Q: A loop tyrosine stands out at this site on Protein yippee-like from Saccharomycetales.

The target sequence is: MGVQFNKYLSGSQIYCCKNCRTHLAFDHDVESRDFTGVLGKAYLITYLVNVTFGPLETRPMMTGEFQVRDVACRFCSKNVGWIYVESFKSSEKYKVGKYILETRAIDTIRG

The starting 68-residue minibinder is: GLAQELLNDPEEMLRKLDEWQSDMASEAMEAMANGEPDAEEKMRKYEEYKPLFALLRRMLLRKLREQQ

The predicted pose of the binder on its target:
Amino acid sequence: MGVQFNKYLSGSQIYCCKNCRTHLAFDHDVESRDFTGVLGKAYLITYLVNVTFGPLETRPMMTGEFQVRDVACRFCSKNVGWIYVESFKSSEKYKVGKYILETRAIDTIRG
Amino acid sequence: GLAQELLNDPEEMLRKLDEWQSDMASEAMEAMANGEPDAEEKMRKYEEYKPLFALLRRMLLRKLREQQ
Repeated sequence: MGVQFNKYLSGSQIYCCKNCRTHLAFDHDVESRDFTGVLGKAYLITYLVNVTFGPLETRPMMTGEFQVRDVACRFCSKNVGWIYVESFKSSEKYKVGKYILETRAIDTIRG
Repeated sequence: GLAQELLNDPEEMLRKLDEWQSDMASEAMEAMANGEPDAEEKMRKYEEYKPLFALLRRMLLRKLREQQ
């Protein structure tokens, strides 16, 4: 139905790069707010826009090893998080293709 | 064509996929931020294609990993 879609238009929030204000994400694309990144609190989010990808890296984390690529703001090159490319643990594969967004790298723009 | 590009250059295809989704998202974000009358339509398009983009991105990321 259109109820959830209408909610996105009313009171929706946009996250932007704290350094240059480039739009990076919709708040409604956040899947979990209970993550920790390099800079502190982070969001698991289904899509980031206006980012570039760094090299593929194998990175040990609390929940196991992952292959990831750092992501940075396309306009100013500040790091804003990473994308999960692969997980070697079946319980963690739900993260593949999703992003970590560092909350200290962003500001909120209200629509 | 497209299937062959997927097999030959998944990094370029990933870039093209991200560009398509980025354009939809950016148009919806700007329309919403500016209160434009077509914001609902642009958001609907973004949401409609989001599952397909997610599937293709997972396939391309896996393919790119296989080349390393």

How do they meet?

A: That tyrosine, Y47, touches the binder's D18, Q21 and S22 in helix 2 and R57 in helix 3. Binder M29, M32 and M43 cover a largely hydrophobic patch around target F26, while binder Y46 and K50 engage target D29. All structures and outcomes here are computed, not measured.

Q: Is A25R with K50R a gain, a loss or neutral for binding?

A: A large predicted loss. Binder A25 sits against target V49, and K50 forms a salt bridge with target D29. Arginine may be too bulky for the alanine's space, but this design has no reliable modelled placement, and either mutation could be responsible.

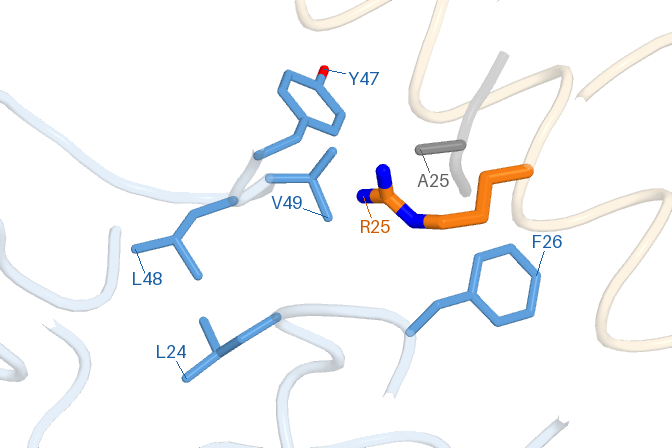
A25R near target F26, Y47 and V49, with the old side chain gray, the new one orange and target residues blue. Each close-up shows one of several predicted models, with close polar atoms joined by dashes; only those that persist from model to model count as bonds in the text.

Q: Were the binder to carry E30L, how would it fare?

A: Likely on par with the start, which remains the working design. Glutamate and leucine both only graze target H23 from helix 2, so the charge seems unimportant. Binder M32 loses contact with target I14 at no evident cost.

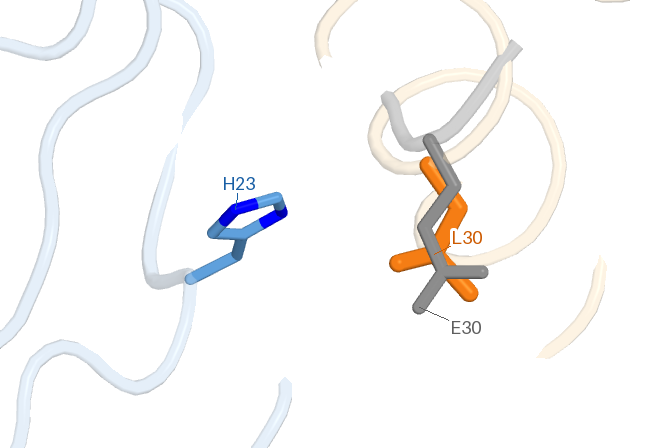
E30L beside target H23.

Q: Is S26N with R57W an improvement?

A: No, it is a predicted step backward. Binder S26 skims target V49 and N50, while R57 lies against target Y47. A rigid indole may fit poorly where flexible arginine does, but the new arrangement is uncertain and neither mutation is isolated.

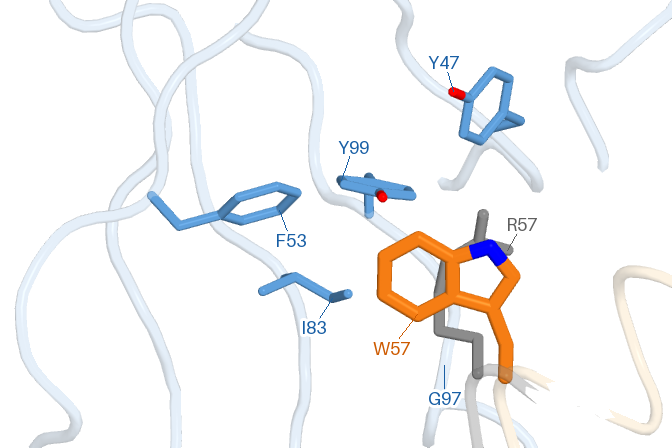
R57W near target Y47, G97 and Y99.

Q: Does the binder attach better after M43R?

A: No, it is expected to attach less well. In helix 3, M43 nestles among target Y8, F26 and H28. Arginine's position is unresolved, but burying a charge among those rings is plausibly costly.

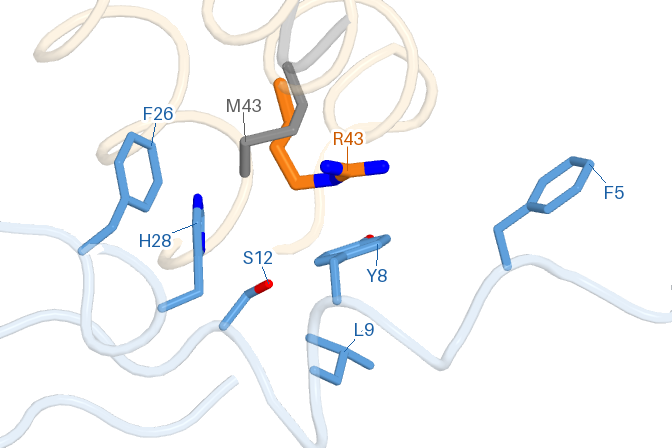
M43R among target Y8, F26 and H28.

Q: Is Q21K with R65M positive, negative or null for affinity?

A: Negative, by prediction. Binder Q21 rests on target Y47, and R65 on target E86. Lysine may suit the tyrosine less than neutral glutamine does, though without a dependable structure the cause stays open.

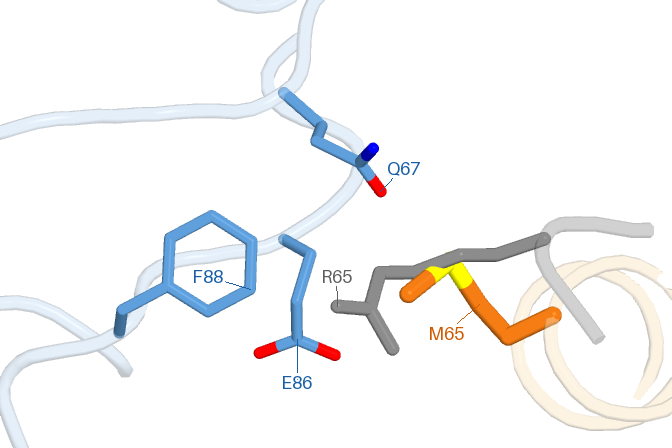
R65M, laid onto the earlier design's pose, near target Q67, E86 and F88.

Q: Does E47R compromise recognition of the target?

A: Yes, predicted recognition suffers. Binder E47, in helix 3, touches target F5 and Y8 and hydrogen-bonds to H28. Reversing its charge might ease repulsion from nearby target D29, but perhaps the histidine bond matters more. Arginine's contacts cannot be assigned.

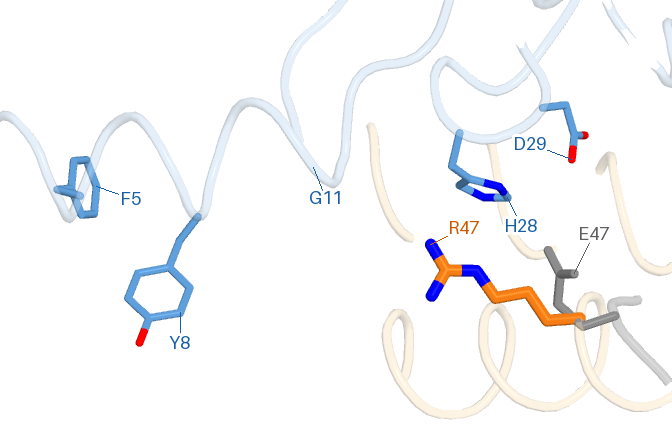
E47R near target F5, Y8, H28 and D29.

Q: How would you label R65A: gain, loss or neutral?

A: A predicted gain, and it becomes the working design. Near the end of helix 3, arginine leans on target E86, whereas alanine just brushes target Q67 and V85. These contacts do not explain the improvement.

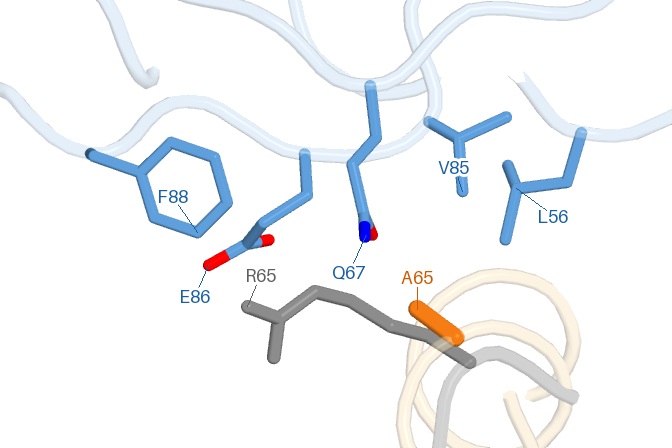
R65A near target Q67, V85 and E86.

Q: How would S26M with E30W fare against the working design?

A: Likely on par, so neither is kept. Binder M26 makes fuller contact with target V49 and N50 than serine does, but binder A25 loses V49, and W30 gives up the faint touch on target H23. The gains and losses may cancel.

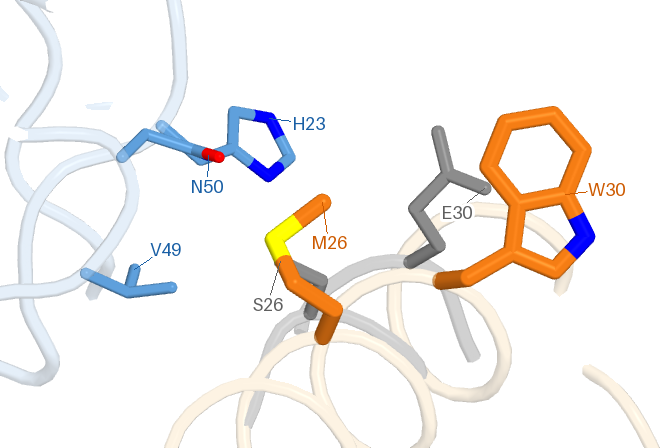
S26M and E30W near target H23, V49 and N50.

Q: Does Y46F with E47Y improve on the working design?

A: No, the pair is a predicted setback. Without its hydroxyl, binder position 46 loses its hydrogen bond to target D29, though the ring keeps target F26 and reaches target Y47. The binder's new tyrosine bonds to D29, replacing glutamate's bond to target H28. Elsewhere, binder K50 gains a bond to target T46, but binder E11 loses a salt bridge to target R69, and D18 its backbone bond to target Y47. The original polar network seems to fit better.

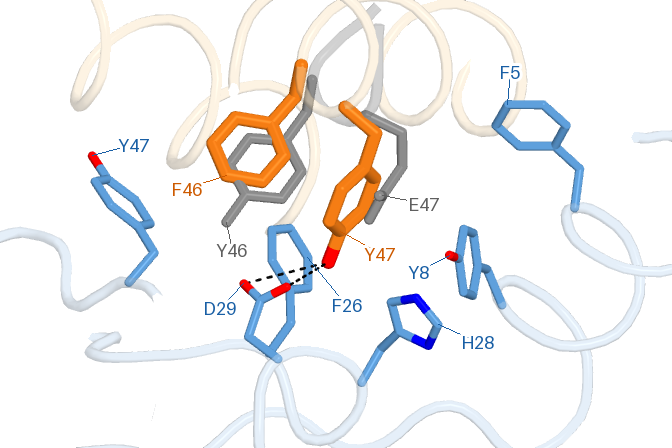
Y46F and E47Y near target Y8, F26, H28, D29 and Y47.

Q: After M29H with L64Y, does the binder attach better?

A: No, predicted attachment is far weaker. Binder M29 spans target I14, H23, A25, F26 and V49, while L64, in helix 3, hardly reaches target R69. A polar ring in methionine's greasy niche is the likelier culprit, but there is no trustworthy structure to support that inference.

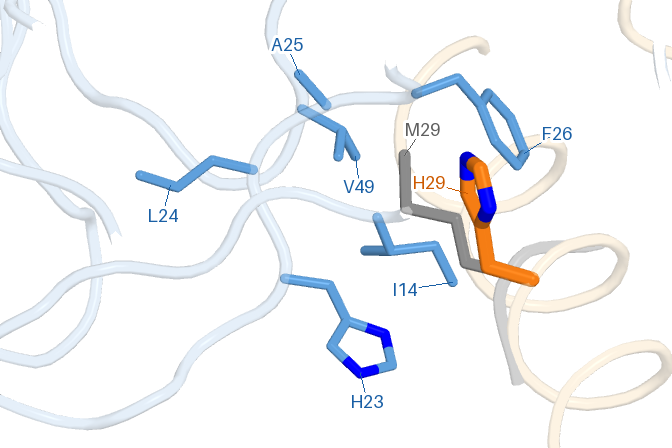
M29H, laid onto the earlier design's pose, among target I14, H23, A25, F26 and V49.

Q: How do you rate A25V with L64M for affinity?

A: Negative, as modelled. Valine keeps alanine's contact with target V49 and adds F26 and Y47, while binder M64 finds no lasting partner. Binder E11 and Q68 lose target R69 and L56, respectively. Extra bulk at 25 may shift the helices, though L64M could also contribute.

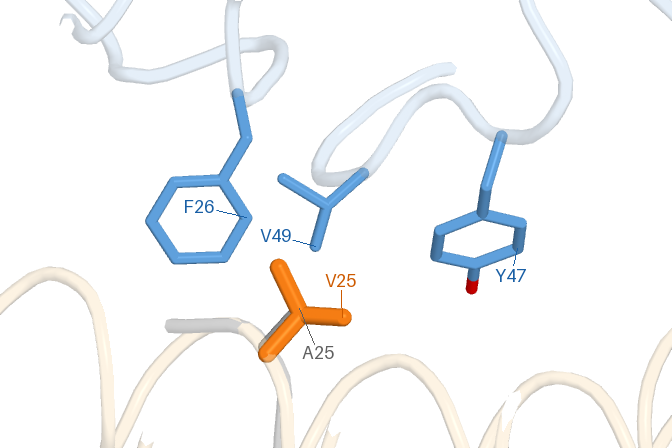
A25V against target F26, Y47 and V49.

Q: Is recognition compromised by E11P with A28M?

A: Yes, severely, in the prediction, and no clear binding arrangement emerges. Proline removes the charge that pairs binder E11 with target R69 and may disturb helix 2. Methionine may crowd target F26, which binder A28 only skims.

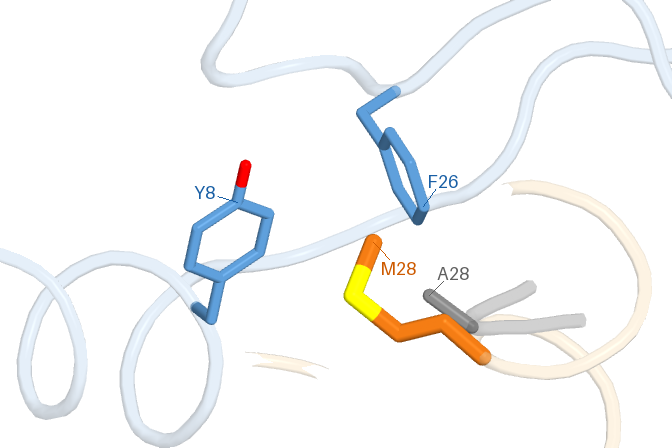
A28M near target Y8 and F26.

Q: Is L64V a gain, a loss or neutral?

A: Computed as neutral, and not carried forward. Leucine and valine both make only glancing contact with target R69, suggesting a peripheral position.

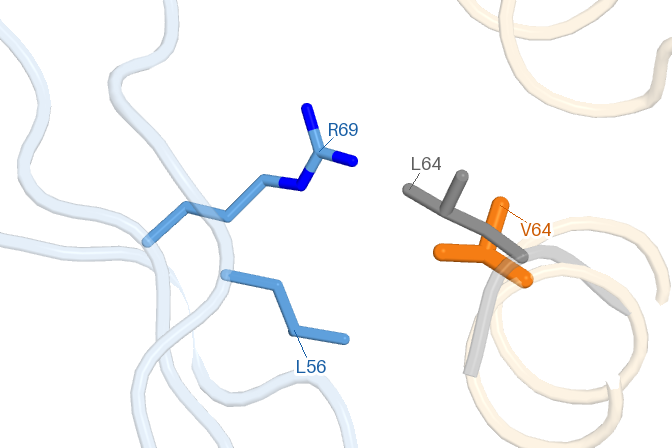
L64V near target L56 and R69.

Q: Were the binder to carry S22N and S26T, how would it compare?

A: Likely far better, and both join R65A in the working design. Binder N22 keeps the backbone hydrogen bond to target Y47 and adds contact with V49. Binder T26 also settles against V49, which serine only grazes, and R58 gains a hydrogen bond to the backbone of target K93. Slightly larger side chains appear to fill space around the valine, though neither mutation can be credited alone.

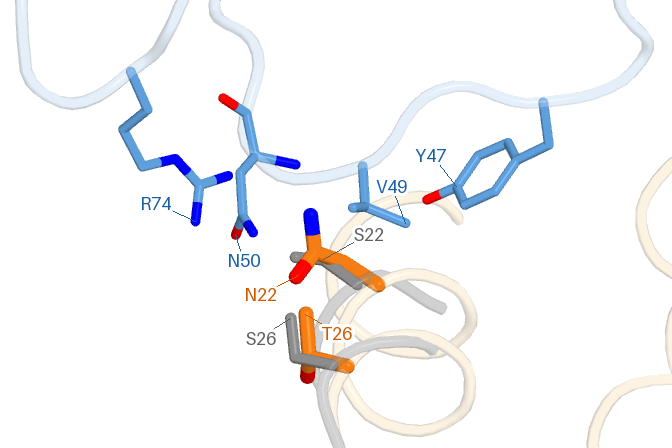
S22N and S26T near target Y47, V49 and N50.

Q: Does it attach better with M32A and E66K?

A: No, predicted attachment is about as before, so neither stays. Alanine gives up methionine's contacts with target L9, S12, I14 and F26, and binder T26 loses target V49. Position 66, in helix 3, has no stable partner either way. The contacts leave this tolerance unexplained.

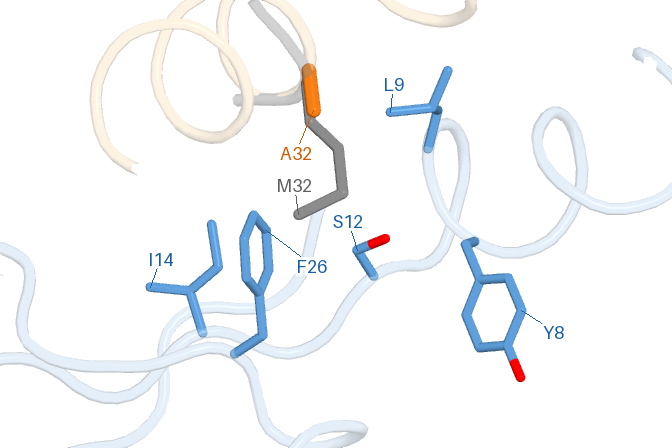
M32A near target L9, S12, I14 and F26.

Q: Would you rate D18F positive, negative or null?

A: Strongly negative for predicted affinity. Phenylalanine touches target V49, V51 and F53 but forfeits aspartate's hydrogen bonds to Y47. Binder R57 gains bonds to the target backbone at T46 and G97, while R58 loses its bond to K93. Added hydrophobic contact apparently cannot replace the polar anchor.

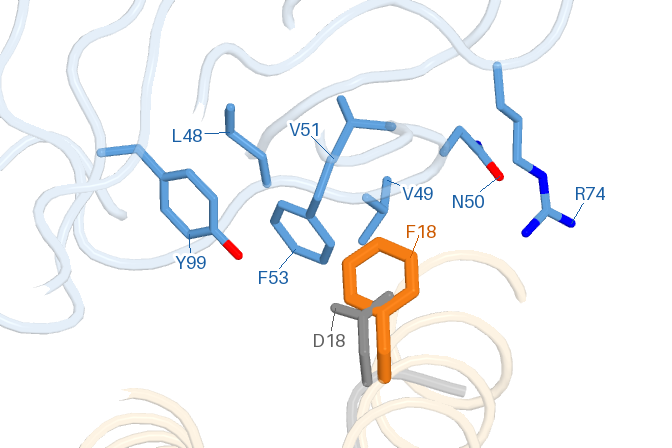
D18F near target V49, V51 and F53.

Q: Does N22Y with R44V compromise recognition?

A: Yes, modelled recognition falls sharply, leaving the binder's placement uncertain. Tyrosine may be too large for the spot binder N22 occupies beside target Y47 and V49. In helix 3, valine may fall short of target F5, which R44 reaches.

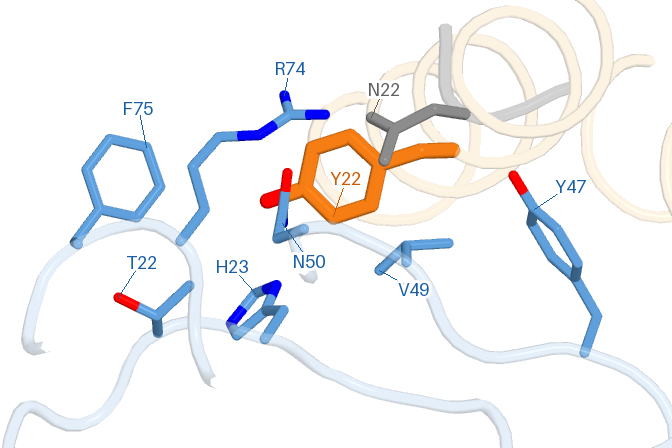
N22Y, laid onto the earlier design's pose, near target Y47, V49 and N50.

Q: Which design is best overall?

A: The one carrying S22N, S26T and R65A, predicted to bind far better than the start.

Its sequence is: GLAQELLNDPEEMLRKLDEWQNDMATEAMEAMANGEPDAEEKMRKYEEYKPLFALLRRMLLRKLAEQQ

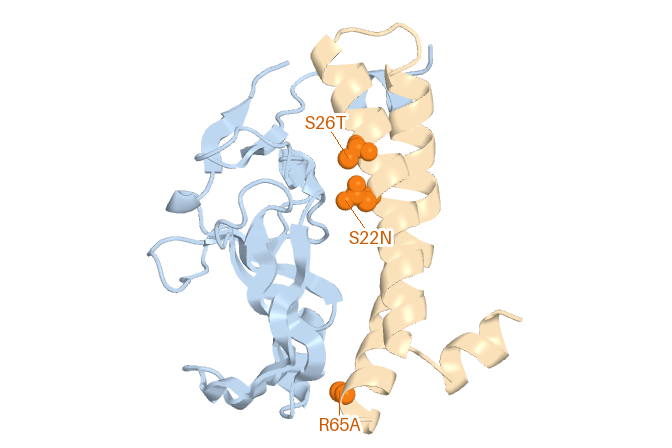
The final complex, with the target pale blue, the binder pale orange and the side chains from S22N, S26T and R65A as orange spheres.

Q: What does this target want from a binder?

A: The predictions favor a close fit of binder helix 2 against target Y47 and V49: a hydrogen-bonding aspartate at 18 and, judging from paired mutations, alanine at 25 with modestly sized asparagine and threonine at 22 and 26. Around target F26 they favor flexible, nonpolar methionine at binder 43 and probably 29. Target H28 and D29 are matched by the binder's polar Y46, E47 and K50, and alanine is preferred over arginine at binder 65.

Binder positions 30, 32, 64 and 66 tolerate at least some substitutions. The predictions disfavor arginine at 43 or 47, phenylalanine at 18 and, less certainly, extra bulk at 22, 25 or 28. Added contact seems to help when the hydrogen bonds to target Y47 survive, but it is no guarantee of a better design.